The binder covers a largely hydrophobic stretch of helix near the target's N terminus, together with a neighbouring patch of strands, loops and more polar helices. The target is a nitroreductase family deazaflavin-dependent oxidoreductase from Mycobacteriaceae, and the binder is a 67-residue minibinder that meets it with two helices and their connecting loop.

Target sequence: MEDQSAVDVAHPPQLLLNAVNRVLKVALKTPLGGFVGDFMLVAFTGRKTGKRYATPVSAHALDGALYVVLEAQWKYNFRDGADAQVSYRGKTSTMRGELITEPATVAGIADQIARSYSPKKAQRQMGMAFRGGAYPTLAEWEESVRRMKIAAIKLT

Starting design: ESPIIKALKALIKYLEALKAEVRAIEPEDEEQLVLKESLIFLITKGIIGAKSRLDDEQEAEARRRNQ

A model of the two together, with the target as the first chain:
């Protein structure tokens, strides 16, 4: 096997480090265009690696539980349930995360979350753009959920 | 067009390009994948926030023009 190491690849670590630096530069220079919404840090164990990862997500409280609405692939680490460490508003606790993928159920959750805010605030809090700035209908939610594979993680 | 509106438009354009660049990265392992997805989350929140602020500033400018 010849030298087919990372020399021939696009160098993902350097590309990712460059992106981190560019996000930090924006966050430091432009607080007006910065992040908005209620954030939490979710830490979990990767099923394939056994390693610990942590990532920021938007926090949505609904009916006594916290929800994450996302399309990111790391969500699949919560298939059939998994524990997560959740750091939110200065407190860290262990919560049980349950992945929800059924499109009508996810659409219902997303709709409830959105309607707990004004349409403009919902877009900021959920990190989504609504057509015409109005709440999506349930049919529109379900279409988007299916197309983008949006899921929810219920943390209890 | 006010300097704030110009700056917000430039920021949005920059962040949308950055999002596209990050999306094109092919992660080699789960650590890189989680980092990539975290960056996309943060960039997306920045875009939505900047667009929301841009809408506010454009509405305010329109009112000044129609006084």
């Amino acid at each position: 096997m010849e030298d087919q190491s990372a020399v021939d690849v696009a160098h993902p670590p350097q590309l990712l480090l460059n992106a981190v630096n560019r996000v930090l530069k924006v966050a430091l220079k432009t607080p007006l265009g910065g992040f908005v919404g209620d954030f939490m840090l979710v830490a979990f164990t990767g099923r394939k690696t056994g390693k610990r990862y942590a990532t920021p997500v938007s926090a949505h409280a609904l009916d006594g539980a916290l929800y994450v609405v996302l399309e990111a692939q790391w969500k699949y680490n919560f298939r059939d349930g998994a524990d997560a460490q959740v750091s939110y508003r200065g407190k860290t606790s262990t919560m049980r995360g349950e992945l929800i993928t059924e499109p009508a159920t996810v659409a219902g959750i997303a709709d409830q979350i959105a309607r707990s805010y004004s349409p403009k605030k919902a877009q900021r809090q959920m990190g989504m753009a609504f057509r015409g700035g109005a709440y999506p209908t349930l049919a529109e939610w379900e279409e988007s959920v299916r197309r983008m594979k949006i899921a929810a993680i219920k943390l209890t | 067009e006010s300097p704030i509106i110009k700056a917000l438009k430039a920021l949005i354009k920059y962040l949308e390009a950055l999002k596209a660049e990050v999306r094109a990265i092919e992660p080699e392992d789960e650590e890189q994948l989680v980092l990539k997805e975290s960056l996309i989350f943060l960039i997306t929140k920045g875009i939505i926030g900047a667009k929301s602020r841009l809408d506010d500033e454009q509405e305010a400018e329109a009112r000044r023009r129609n006084q």

All structures and outcomes here are model predictions, not experimental results. Edits always refer to the binder, and each mutant is built on the current lead, the best design so far, which at first is the starting design.

We begin with E30D+E37V+L42I, all in helix 2. Binder E30 hydrogen-bonds to target T49 and N77, E37 to the backbone of target Q73 and W74, and L42 rests on target F35 and P56. Computed against the current lead, the outcome is strongly negative for binding. The mutant cannot be placed reliably on the target. Shortening one glutamate and replacing the other with valine may break polar anchors, but no edit can be singled out.

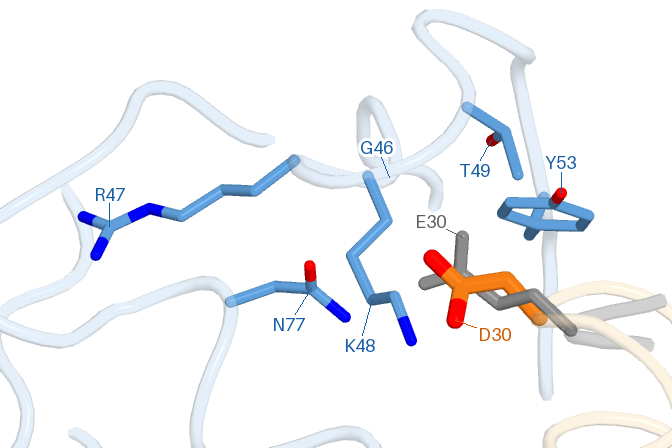
E30D laid onto the earlier pose near target T49, Y53 and N77, with the old side chain gray, the new one orange and target residues blue. Only one of the repeated predictions is pictured each time, with dashes for its possible hydrogen bonds; the discussion ignores those that don't recur across predictions.

G46F changes a helix 2 glycine that only grazes target G34 and F35. Predicted binding improves, and this mutant becomes the current lead. The new ring lies against target V26, A27, L32 and V36. It probably fills a hydrophobic hollow that glycine, having no side chain, leaves empty.

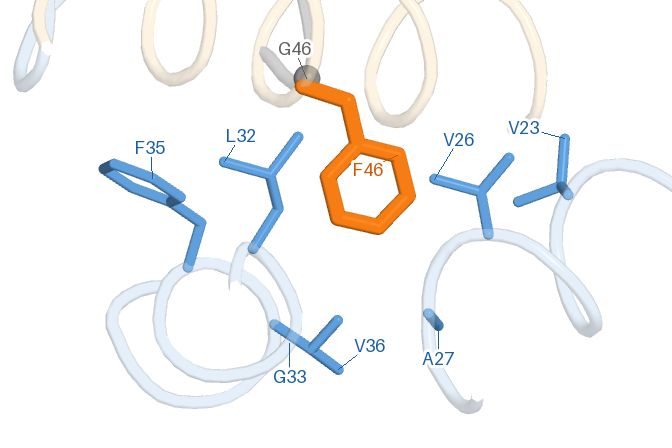
G46F beside target V26, A27, L32 and V36.

In Q32V+E37Y+D56W, the old Q32 touches target P13 and L16, E37 holds the backbone of target Q73 and W74, and D56 forms a salt bridge with target K120. The binder bearing these edits is predicted to fall far short of the current lead. No dependable pose emerges. Losing both carboxylates is a plausible cause, though there is no reliable structure to check it against.

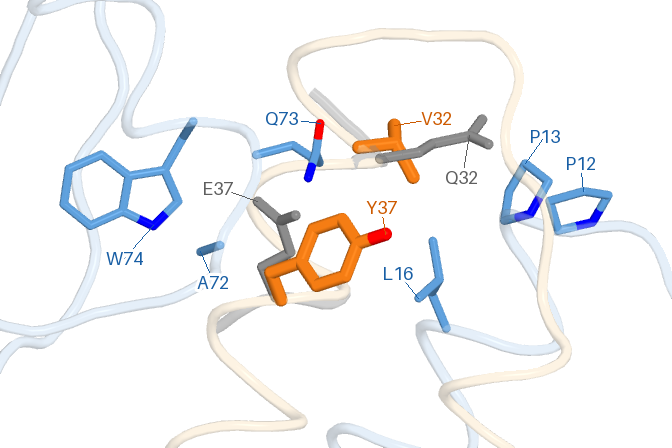
Q32V and E37Y laid onto the earlier pose, near target P13, L16, Q73 and W74.

I48F alters a helix 2 residue nestled against target Q123, R124, G127, M128 and A129. The computed outcome is flat for binding, so the current lead stays. Phenylalanine touches the same residues, while binder K45 loses its hydrogen bond to the backbone of target R124. The site seems to accept a ring without rewarding it.

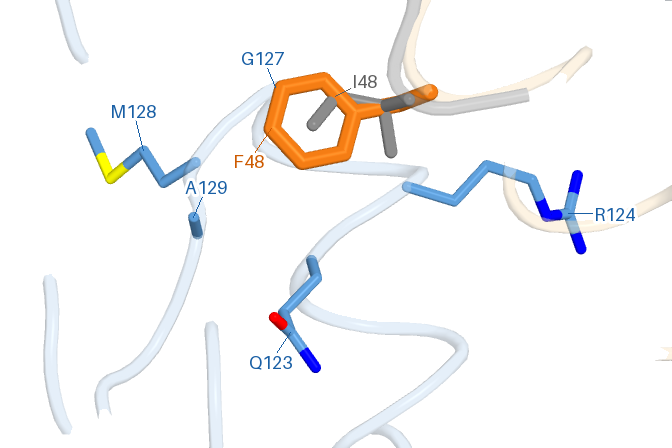
I48F against target Q123, R124, G127, M128 and A129.

L11P+E28A+I48Q spans the binder: L11 in helix 1 contacts target V26 and L32, E28 in the loop touches target P12, and I48 occupies the site just described. Predicted binding deteriorates versus the current lead. Proline touches target T30 instead, alanine makes no lasting contact, and glutamine keeps only target R124. Reduced packing at all three sites could contribute, as could proline's tendency to disrupt helices.

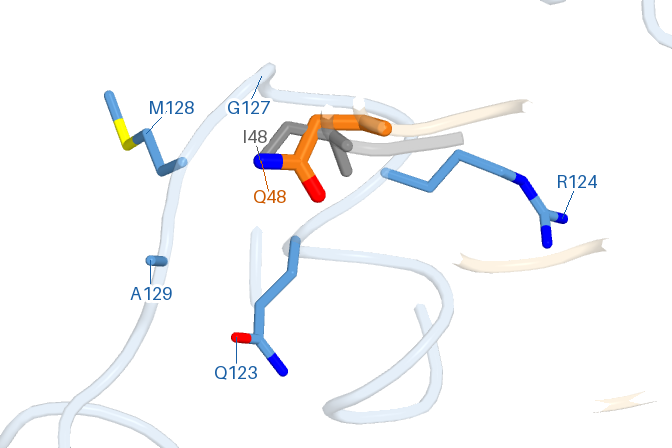
I48Q near target Q123, R124 and M128.

K45L replaces a helix 2 lysine that hydrogen-bonds to target S58 and the backbone of target R124 and Q125. The binder bearing it is predicted to underperform the current lead. Leucine merely brushes target S58, R124 and G127. This spot likely needs a long side chain ending in a hydrogen-bond donor, which leucine lacks.

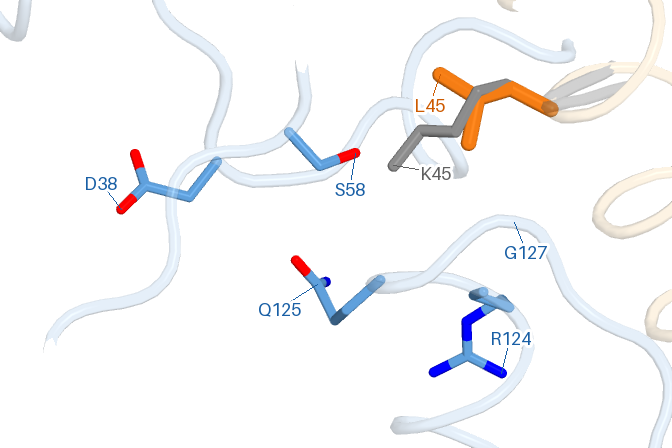
K45L near target S58, R124 and Q125.

L15M+K45L+F46D removes that lysine along with L15, which touches target V26, and F46, which fills the hollow around target V26, A27, L32 and V36. The computed result is negative for binding. Methionine keeps target V26, leucine meets target F39, and aspartate retains only target L32. K45L is already costly alone, so we cannot isolate the price of putting a charge in the hollow.

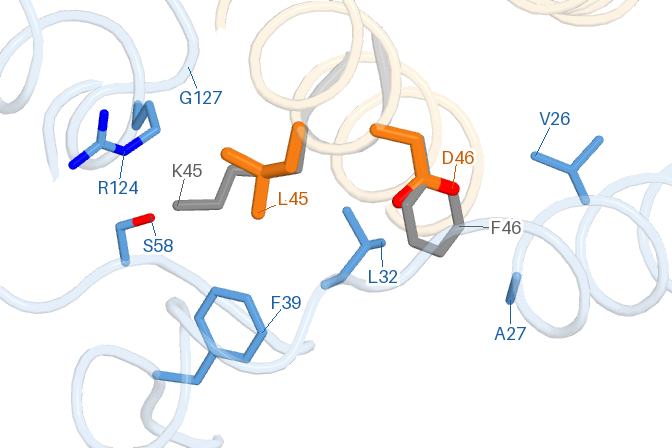
K45L and F46D near target V26, L32, F39 and S58.

With E30G+L35M+D56N, the affected contacts are E30's hydrogen bonds to target T49 and N77, L35's packing against target L16 and V20, and D56's salt bridge to target K120. Predicted binding deteriorates sharply. Neither glycine nor asparagine holds a steady contact, and methionine trades target V20 for Y53 and A54. Binder E37 also lets go of target Q73, suggesting that the disturbance spreads along helix 2.

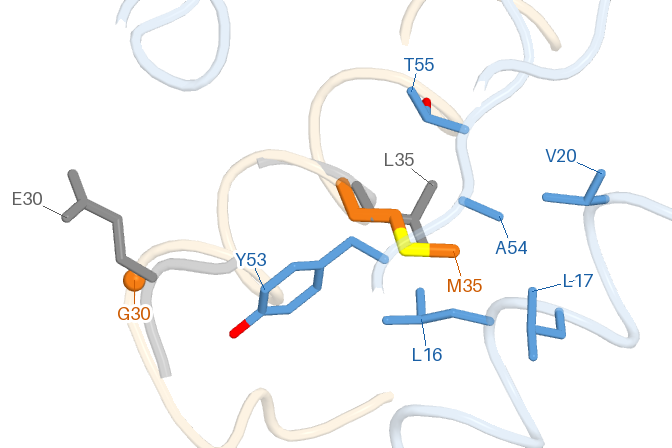
L35M and E30G, with the old binder laid onto the new pose, near target L16, V20, Y53 and A54.

I48F+S52D works on one side of helix 2, where I48 lies against target Q123, R124 and the loop beyond, and S52 hydrogen-bonds to target R124. The binder bearing the pair is predicted to outperform the current lead, and both edits carry forward. F48 keeps the same neighbours, while D52 forms a salt bridge with target R124. Since I48F alone is neutral, the charge pairing probably supplies the gain, although S52D is not tested without the ring.

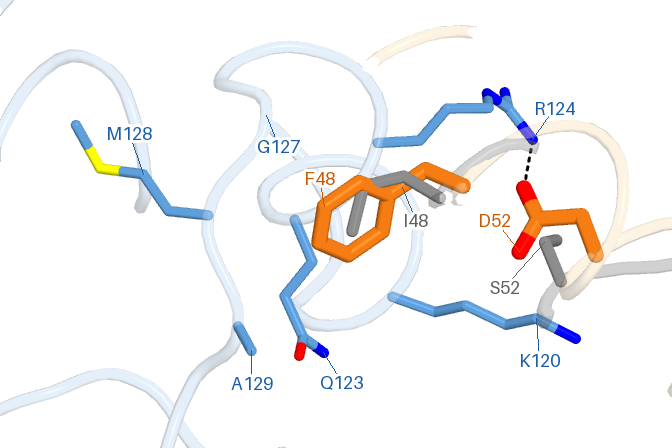
I48F and S52D beside target K120, Q123, R124 and M128.

L11V shortens the helix 1 leucine that reaches target V26 and L32. Computed against the current lead, it is strongly negative for binding. Valine scarcely reaches target V26 and T30, and nearby packing rearranges: binder L39 and L42 lose target V23, while F46 slips from target V26 to V23. The earlier mutant containing L11P shows the same shift, so leucine's reach and suitability for a helix may support this whole hydrophobic cluster.

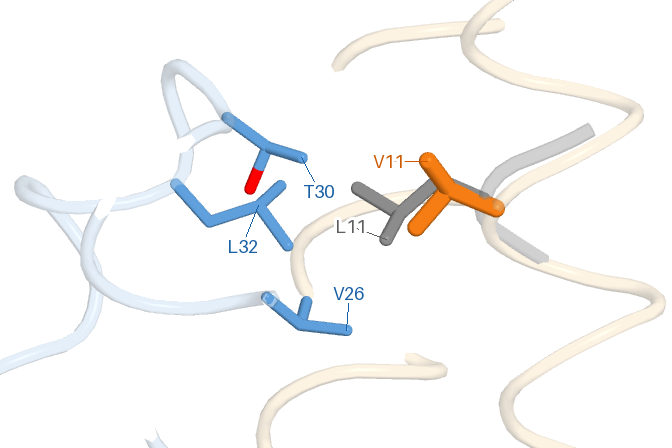
L11V near target V26, T30 and L32.

I4A+R23K+L42I changes two helix 1 residues with no steady target contact, plus L42, which now rests on target V23, F39 and P56. Predicted binding improves, and all three edits join the current lead. A4 and K23 remain out of contact, and I42 touches the same residues as leucine, so the contacts do not explain the gain. L42I also appears in the first mutant, a reminder that a combination's fate does not settle each edit's worth.

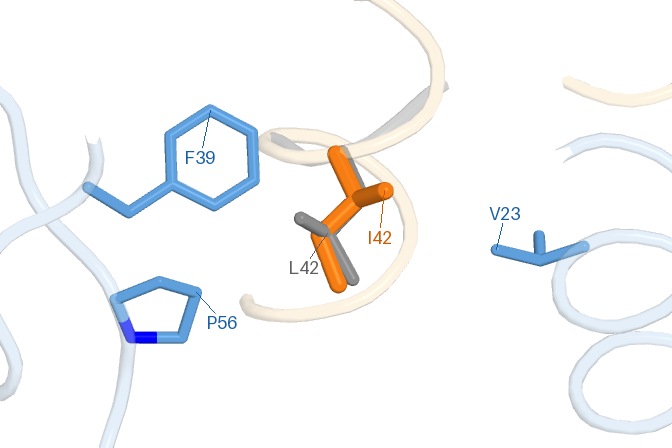
L42I against target V23, F39 and P56.

E37K+F41P changes the middle of helix 2, where E37 bonds to the backbone of target Q73 and W74, and F41 lies across target F39, P56, V57 and S58. This binder is predicted to underperform the current lead by a wide margin. Lysine touches only target A72, and proline has no stable partner. Lysine's side chain cannot accept hydrogen bonds as glutamate's does, while proline removes the ring and may kink the helix.

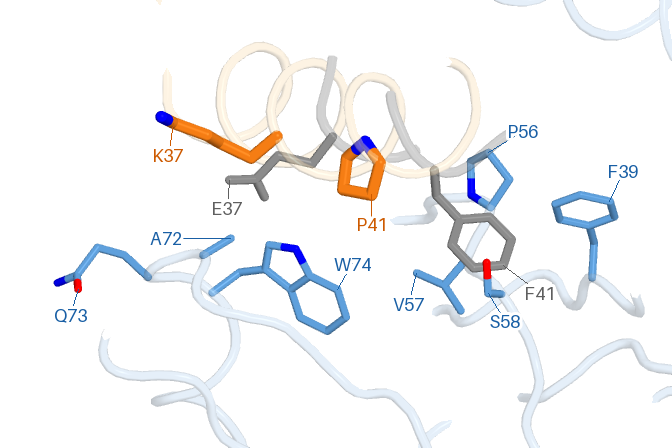
E37K and F41P near target F39, P56, Q73 and W74.

In V22D+L35F, the old V22 in helix 1 just skims target A19, and L35 sits on target L16 and V20. The computed outcome is strongly negative for binding. Aspartate skims target L16 and A19, phenylalanine keeps leucine's partners, and binder E30 loses a hydrogen bond to target Y53. These small changes hardly explain the drop, though a charge beside a hydrophobic surface or a crowded ring might.

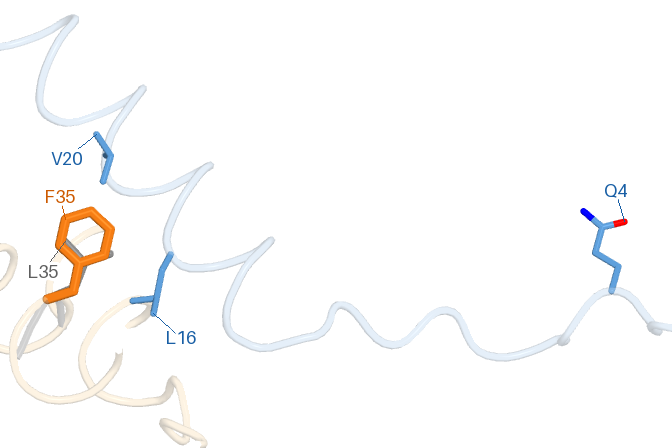
L35F beside target L16 and V20.

E21R+I25D+D52E alters E21, salt-bridged to target R22; I25, packed from the loop against target P12, L15 and L16; and D52, paired with target R124. Predicted binding deteriorates steeply. R21 and D25 both lose steady contact, whereas E52 preserves the salt bridge. The likelier culprits are therefore an arginine facing another arginine and a carboxylate facing hydrophobic residues.

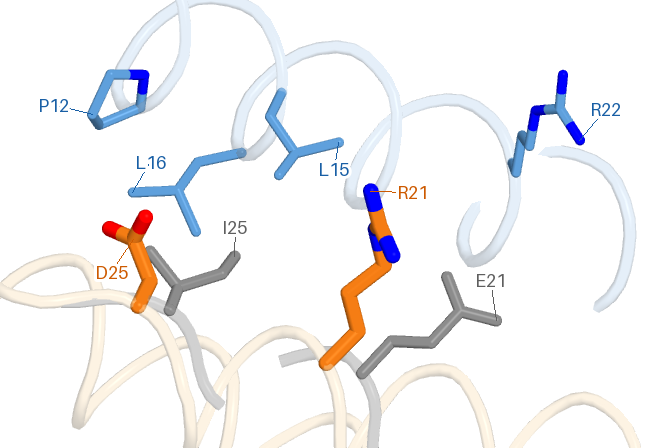
I25D and E21R near target P12, L15, L16 and R22.

For E28L+L39M+F46N, the old E28 touches target P12, L39 covers target A19, V20 and V23, and F46 occupies its hollow. The binder bearing these edits is predicted to do far worse than the current lead. Leucine keeps target P12, methionine loses target A19, and asparagine only brushes target L32. Emptying the hollow would fit the earlier benefit of G46F, though the other edits may share the blame.

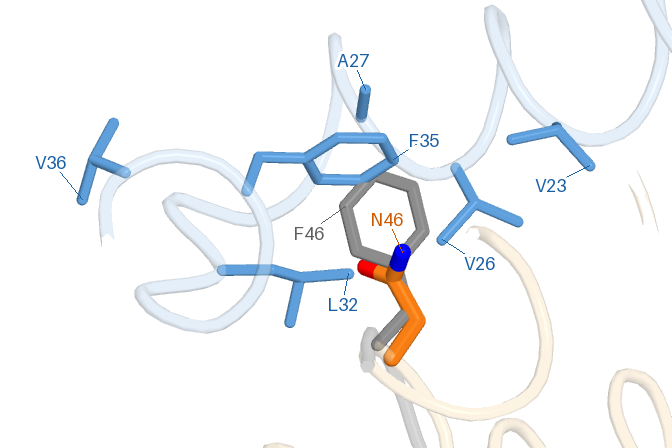
F46N near target V26, A27, L32 and V36.

E21R+R53H changes the partner of target R22 and a helix 2 arginine that now leans on target P31. The computed result is negative for binding. R21 again finds no lasting contact, histidine meets target F35, and the binder shifts, with L11 leaving target V26 and L32 for F35. Repulsion from target R22 could drive the move, but R53H cannot be excluded.

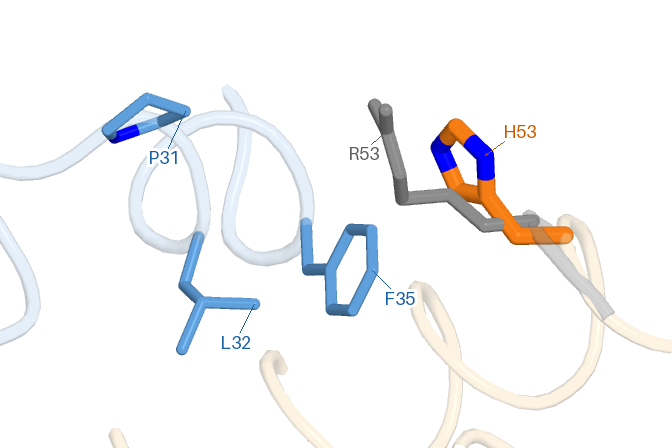
R53H near target P31, L32 and F35.

Q32T+F41H+F48L trims three helix 2 residues: Q32 on target P13 and L16, F41 on target F39, P56, V57 and S58, and F48 on target Q123, R124 and the adjoining loop. Predicted binding deteriorates greatly. Threonine loses target P13, leucine loses target Q123, and histidine exchanges the ring's broad packing for a hydrogen bond to target S58. That bond apparently cannot repay the combined loss of packing.

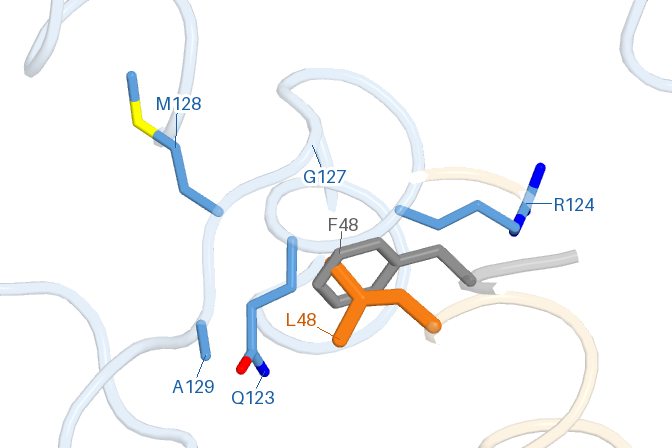
F48L against target Q123, R124, G127, M128 and A129.

The best design overall carries I4A+R23K+L42I+G46F+I48F+S52D. It is predicted to bind far better than the starting design, with a confidently modelled interface.

Final design: ESPAIKALKALIKYLEALKAEVKAIEPEDEEQLVLKESLIFIITKFIFGAKDRLDDEQEAEARRRNQ

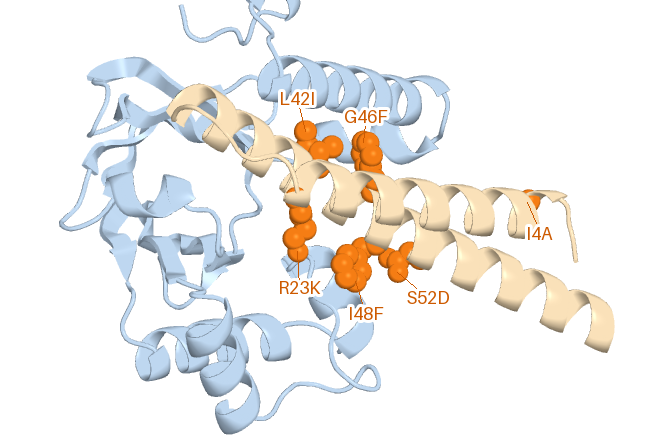
The whole final complex, with the target pale blue, the binder pale orange and side chains that differ from the start as orange spheres.

For this target, the predictions favor hydrophobic coverage held in place by well-matched polar groups. The clearest evidence is for leucine at binder position 11 and phenylalanine at 46, both against target V26 and L32, and for lysine at 45, bonding to target S58 and nearby backbone. Aspartate at 52, facing target R124, also appears helpful, while position 48 takes isoleucine or phenylalanine.

Less directly, because they change only in combinations, the predictions favor keeping binder I25, L35, L39 and F41 for packing, E21 opposite target R22, and E30 and E37 for hydrogen bonds. They argue against shortening L11, making position 45 hydrophobic, putting polar side chains at 25 or 46, placing positive charge at 21 or 37, and introducing proline into the contacting helices.